# A minibinder against a bacterial FERM domain-containing protein

The starting design is a 93-residue minibinder whose β-strands and adjoining loops lie against a bacterial FERM domain-containing protein. The structures and binding effects described here, however plausible, are all computed predictions and have not been measured.

Target sequence: MSEETAKKPFVVTFINTDDGTYSSQTFQATSGDDARAQAEHYIQKEKMCPNATEVYAVVDNQGVTVWHHPNR

Starting design: SKLVKKLKKKVKKALVFAVYNDVIVVVKTKKRNYMFVADIDGGDDLDISVYTDGVGLSDDFDNDEERFEKILEKNMSEKQMEKFLERILKAIQ

Folding the sequences together gives this model.
Amino acid sequence: MSEETAKKPFVVTFINTDDGTYSSQTFQATSGDDARAQAEHYIQKEKMCPNATEVYAVVDNQGVTVWHHPNR
Amino acid sequence: SKLVKKLKKKVKKALVFAVYNDVIVVVKTKKRNYMFVADIDGGDDLDISVYTDGVGLSDDFDNDEERFEKILEKNMSEKQMEKFLERILKAIQ
Repeated sequence: MSEETAKKPFVVTFINTDDGTYSSQTFQATSGDDARAQAEHYIQKEKMCPNATEVYAVVDNQGVTVWHHPNR
Repeated sequence: SKLVKKLKKKVKKALVFAVYNDVIVVVKTKKRNYMFVADIDGGDDLDISVYTDGVGLSDDFDNDEERFEKILEKNMSEKQMEKFLERILKAIQ
């Protein structure tokens, strides 16, 4: 059994820095850093206003925020 | 809380978390997903934003009612919590 391939759900919130609006998506990831990386690629792949959209918070399946954007 | 119980009966999933001064609730209903962002920095007045576009929440999230309520209680006063839950329940009707 490989622990490095074990994935769990994270909610990632996004902020559009042009208008201050939020959105969210779920990612199956091995860690918060993995979830954040997937979310960064998701912005580009889905063309979510990629020049203005940033990852805001990464949250595990129990509601613990494991990473958040350094700016408010 | 009666309001938390009522909310959990109306939704498939509800997740709550805090970031800075925001308390954020994401709910999955059979119609659509909602995200509610409450800014607690203003004290007794709770500024609540509602989003329905681009809101994702999968079915494999923990839906524990007690944990949901504990996170709300940790981050909000009872009055703020009641106001927030009443707004959420009204919006998802």

On the binder's first strand, L15, F17 and V19 cover target V11, T13, Y56, V59, G63 and H68, while the A18 backbone hydrogen-bonds to target T65. Binder Y20 reaches the target's C-terminal tail, and binder D22 hydrogen-bonds to target Y56.

Binder M35, V37 and Y51 gather around target Y22. A binder loop then follows the target strand, with the G54 and G56 backbones bonding to target S24, and that of S58 to target T26. Further along, binder D60 and F61 meet the region around target P9.

## Round 1: L15I

L15I ranks about level with the starting design, which remains the current lead. Leucine on the binder's first strand contacts target V11 and G63. Isoleucine keeps only V11, which binder F17 now also touches. This hydrophobic site appears to tolerate a change in branching.

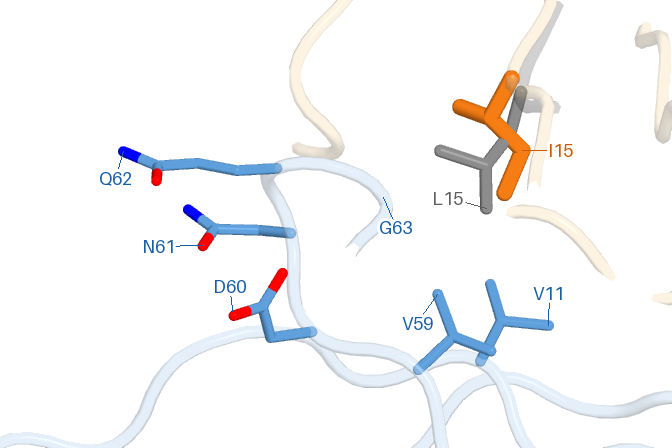
L15I near target V11, V59 and G63, with the old side chain gray, the new one orange and target residues blue. Each close-up shows one of several predicted models, with close polar atoms joined by dashes; the discussion ignores those that don't recur across predictions.

## Round 2: L57M

L57M makes no appreciable difference to predicted binding and is set aside. The binder's loop leucine only grazes target V11 and T26, and methionine grazes T26 alone. Exchanging hydrophobic side chains at such a marginal contact seems to matter little.

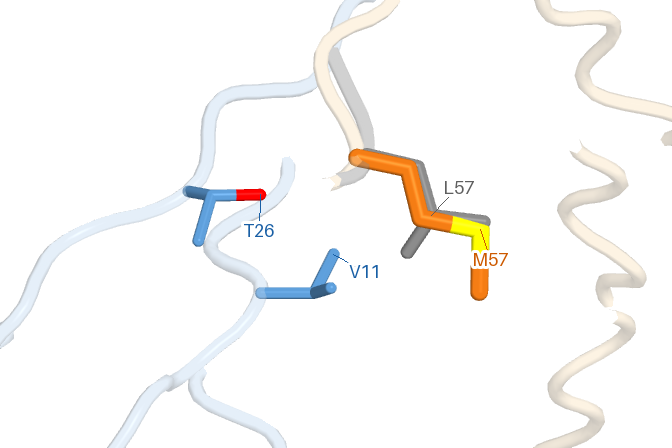
L57M beside target V11 and T26.

## Round 3: Y51L

Y51L scores below the current lead. Tyrosine on the binder's fourth strand lies against target T21 and Y22, whereas leucine reaches only Y22. Amid other shifts, binder F61 loses target T26, and binder D62 loses its backbone bond to target N61. A broad ring probably covers this patch better than a branched aliphatic group.

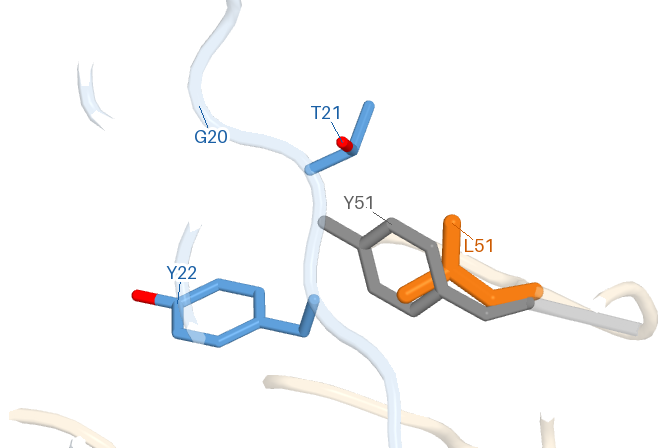
Y51L with target G20, T21 and Y22.

## Round 4: Y51D

Y51D is predicted to impair binding. Aspartate gives up target T21 and scarcely reaches target Y22, and the same binder loop contacts disappear. Since both a hydrophobic and a charged replacement fall short, the likely common cause is loss of the ring's surface. The lead keeps Y51.

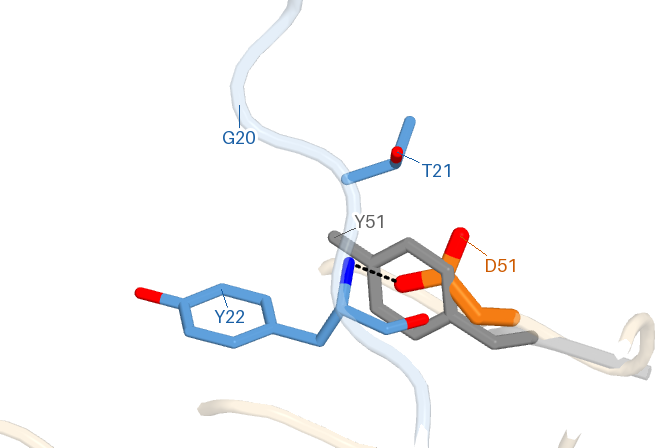
Y51D with target G20, T21 and Y22.

## Round 5: M35S

M35S ranks worse than the current lead. Methionine extends from the binder's third strand to target Y22 and S23, but serine makes no lasting contact. Binder D60 also loses its hydrogen bond to target Q28. A long, nonpolar side chain appears useful for bridging this gap.

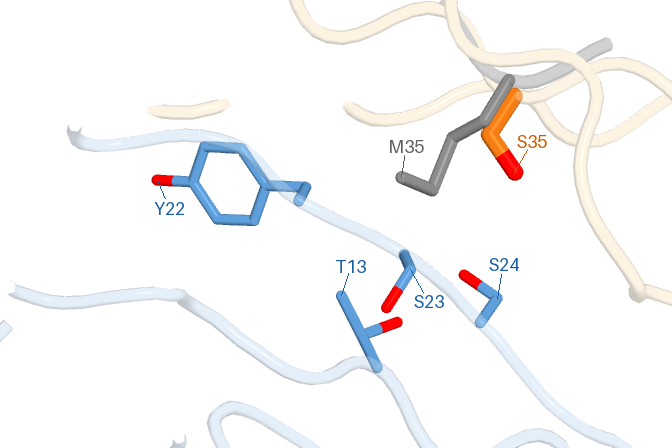
M35S near target Y22, S23 and S24.

## Round 6: D60N

With D60N, the design scores below the current lead. Both side chains rest against target P9, but only the binder's original aspartate hydrogen-bonds to target Q28. The two are nearly the same shape, which suggests that the carboxylate, a stronger hydrogen-bond acceptor than the amide, is what counts.

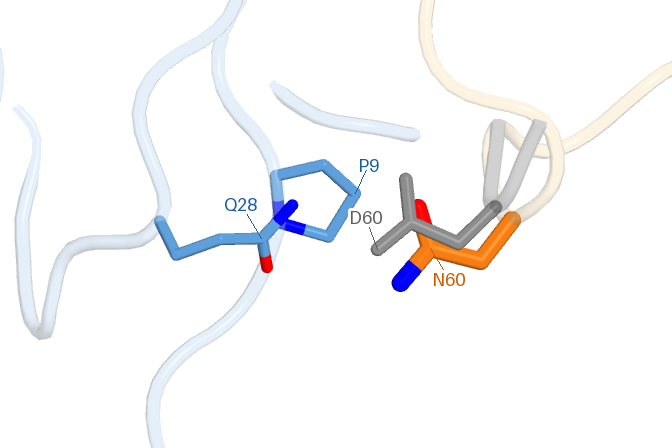
D60N with target P9 and Q28.

## Round 7: F17K

F17K is predicted to impair binding severely. Phenylalanine on the binder's first strand covers target T13, V59 and G63. With lysine, the complex cannot be placed reliably, so its contacts are unknown. Removing the ring and introducing a charge into a largely nonpolar patch is a plausible cause.

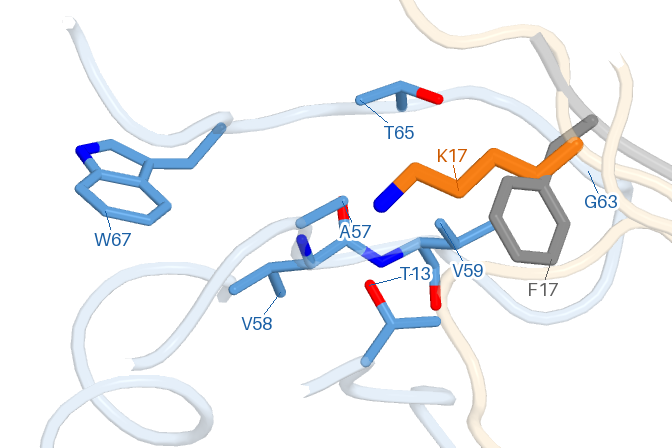
F17K, laid onto the earlier design's pose, near target T13, V59 and G63.

## Round 8: D22T

D22T ranks worse than the current lead. On the binder's second strand, threonine hydrogen-bonds to target Y56 just as aspartate does. Elsewhere, binder A18 loses its backbone bond to target T65, while binder Y20 gains contact with target N71. A neutral hydroxyl may be a poorer partner for tyrosine, or the neighboring strand may sit less well.

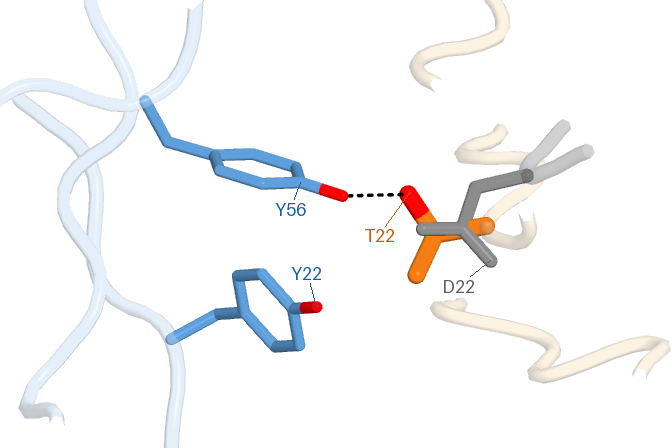
D22T with target Y22 and Y56.

## Round 9: V26I

V26I is predicted to improve binding and becomes the current lead. Valine on the binder's second strand has no persistent contact with the target, while isoleucine just reaches target V11 and S24. The added methylene may fill a small gap, though the new contacts are light.

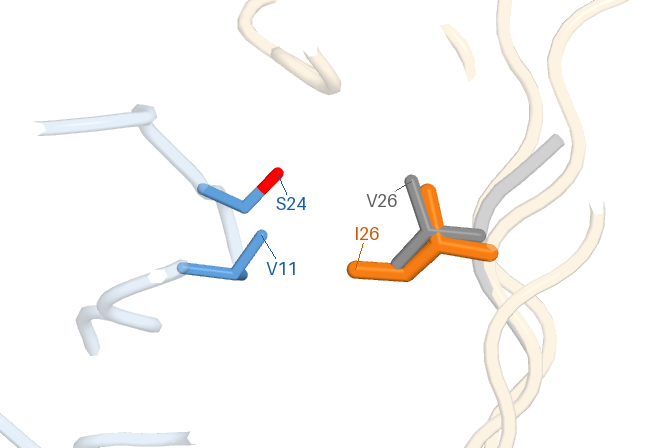
V26I with target V11 and S24.

## Round 10: K13S/V50I

K13S/V50I scores about the same as the current lead and is not kept. These binder positions, on the first and fourth strands, stay clear of the target before and after. Removing a charge at one and enlarging the other has no evident net effect.

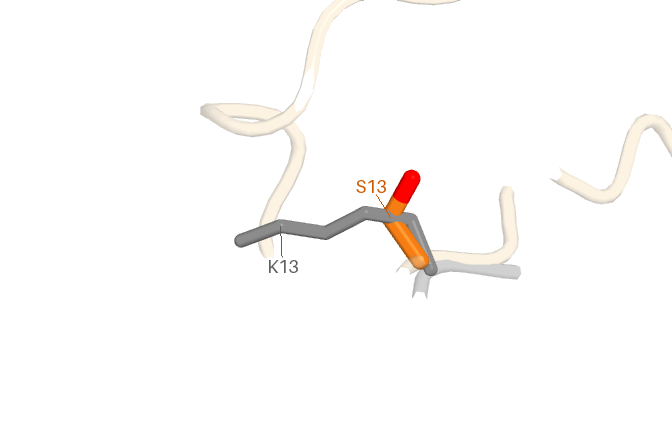
K13S, with no target residue close enough to be drawn.

## Round 11: I48V

I48V leaves the ranking essentially unchanged, so the lead retains isoleucine. Neither side chain on the binder's fourth strand engages the target. Both are β-branched and suit a strand, which may explain the tolerance.

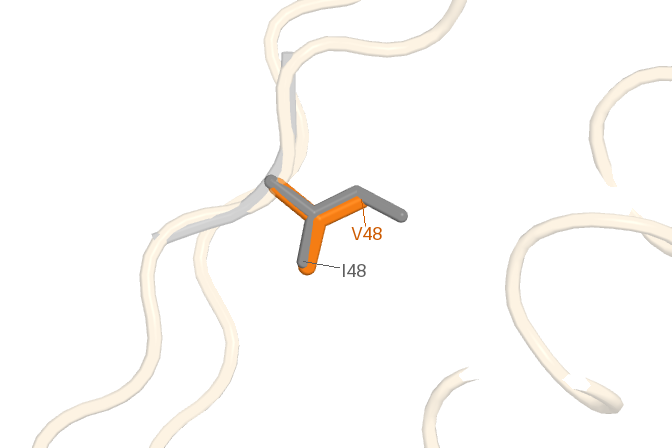
I48V, with no target residue close enough to be drawn.

## Round 12: V16A/V19L

V16A/V19L scores below the current lead. On the binder's first strand, position 16 still brushes target G63, and position 19 still meets target Y56 and H68. However, binder Y20 loses its bond to the target P70 backbone, and binder D62 its backbone bond to target N61. Replacing two strand-favoring valines may disturb the fit, but neither mutation can be singled out.

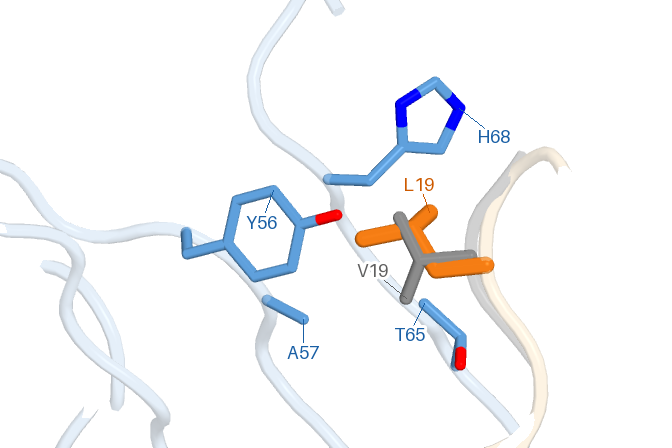
V19L near target Y56, A57, T65 and H68.

## Round 13: Y20G

Y20G ranks on a par with the current lead and is not adopted. The binder's loop tyrosine lies against target H68 and R72 and hydrogen-bonds to H68 and the backbones of H69 and P70. Glycine loses all of this, while binder V19 gains target A57. Contacts with an exposed, possibly mobile tail may be worth less than they appear.

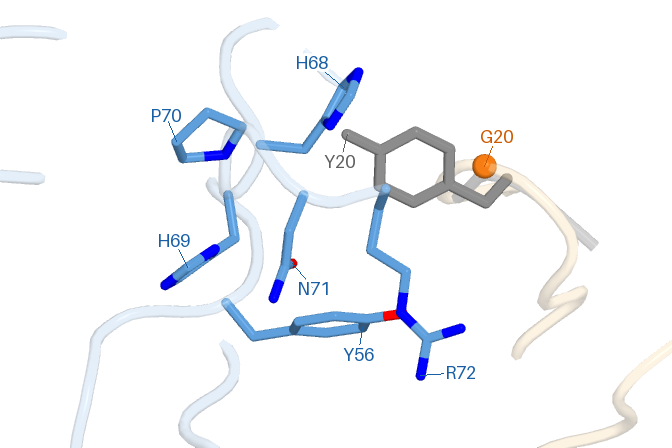
Y20G with target H68, H69, P70 and R72.

## Round 14: F17Y

F17Y is predicted to leave binding much as it is, and the lead keeps phenylalanine. Tyrosine preserves the binder's contact with target V59 and hydrogen-bonds to target T13, which phenylalanine simply lies against. The new bond may only repay the cost of taking a hydroxyl out of water. Together with F17K, this points to the ring as the important feature.

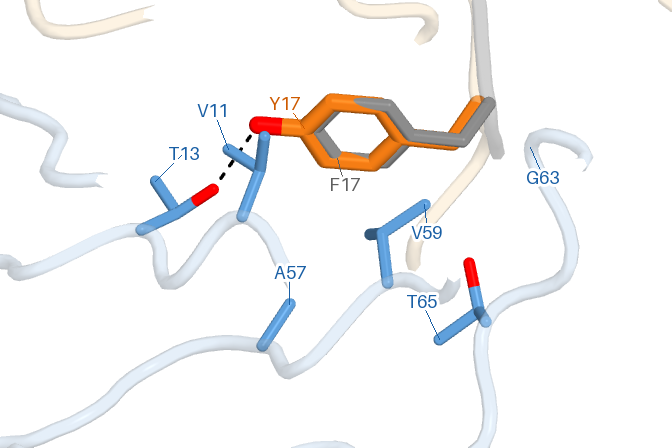
F17Y near target T13 and V59.

## Round 15: L15E/F61I

L15E/F61I ranks far worse than the current lead. Before the change, binder L15 contacts target V11, and binder F61 spans target P9, F10, V11, T26 and N61. The variant yields no trustworthy arrangement of the complex. A charge beside V11 and the loss of a broad ring could each be damaging, and their effects cannot be separated.

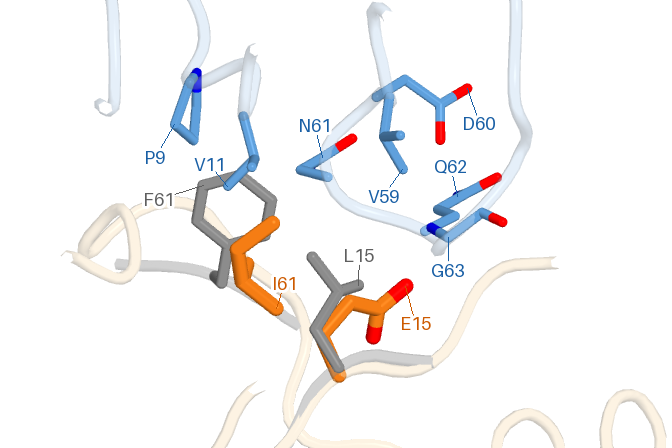
L15E/F61I, laid onto the earlier design's pose, near target P9, V11 and N61.

## Round 16: L15I/S49N

L15I/S49N scores above the current lead, and both mutations are carried forward. Binder I15 touches target V11 more lightly than leucine does, and position 49, on the binder's fourth strand, remains out of contact. These contacts do not explain the gain. L15I alone is neutral in round 1, but that design lacks V26I, so the credit cannot go to S49N with certainty.

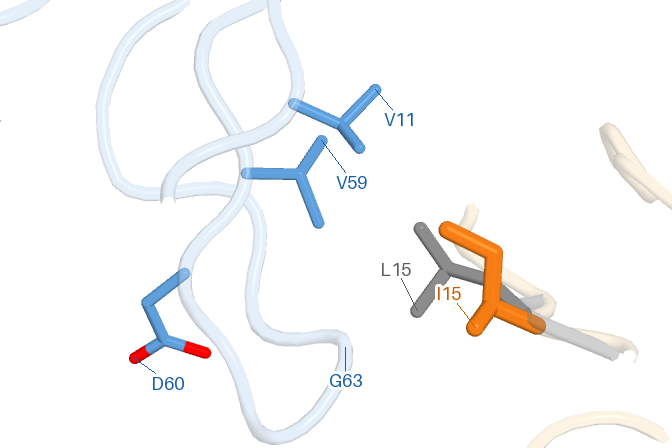
L15I near target V11, V59 and G63.

## Round 17: N63F

N63F is predicted to improve binding and takes over as the lead. Neither asparagine nor phenylalanine at this binder loop position holds a contact with the target. An indirect effect on the loop carrying binder D60 and F61 is possible, but the contacts offer no explanation.

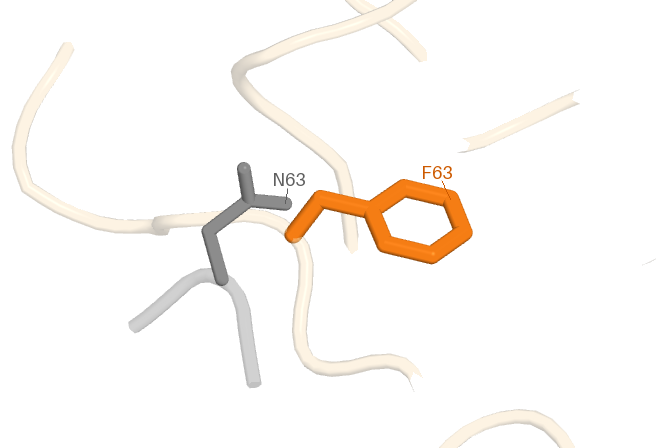
N63F, with no target residue close enough to be drawn.

## The resulting design

The best design overall carries L15I/V26I/S49N/N63F. It ranks far better than the start, and its interface is predicted with confidence.

Final sequence: SKLVKKLKKKVKKAIVFAVYNDVIVIVKTKKRNYMFVADIDGGDDLDINVYTDGVGLSDDFDFDEERFEKILEKNMSEKQMEKFLERILKAIQ

Most of the original interface persists. In this model, binder I15 contacts target V11 and G63, binder M35 also reaches target S24, and binder R67 hydrogen-bonds to the target Q62 backbone.

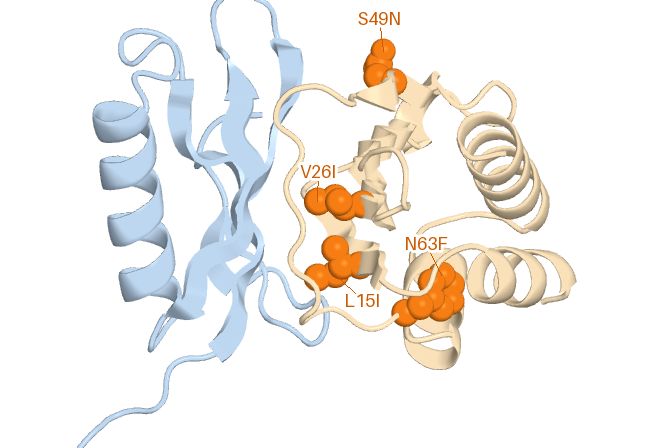
The final complex, with the target pale blue, the binder pale orange and side chains that differ from the start as orange spheres.

## What this target wants from a binder

The predictions favor nonpolar cover over target V11, T13 and V59, supplied by an aromatic ring at binder position 17 and leucine or isoleucine at 15. Around target Y22, they favor the binder's broad Y51 and long M35. Aspartates at binder positions 22 and 60 are the preferred partners among those tried for target Y56 and Q28. Binder F61 and the loop's backbone bonds to target S24 and T26 persist in the final model, though neither is tested alone.

The changes to avoid are lysine at binder position 17, smaller side chains at 35 or 51, neutral replacements for those aspartates, and the pairs L15E/F61I and V16A/V19L. The contacts of binder Y20 with the target's tail appear dispensable. The predicted gains come from the margins of the interface and beyond, with binder I26, the I15/N49 pair and F63 added to an intact central set of contacts.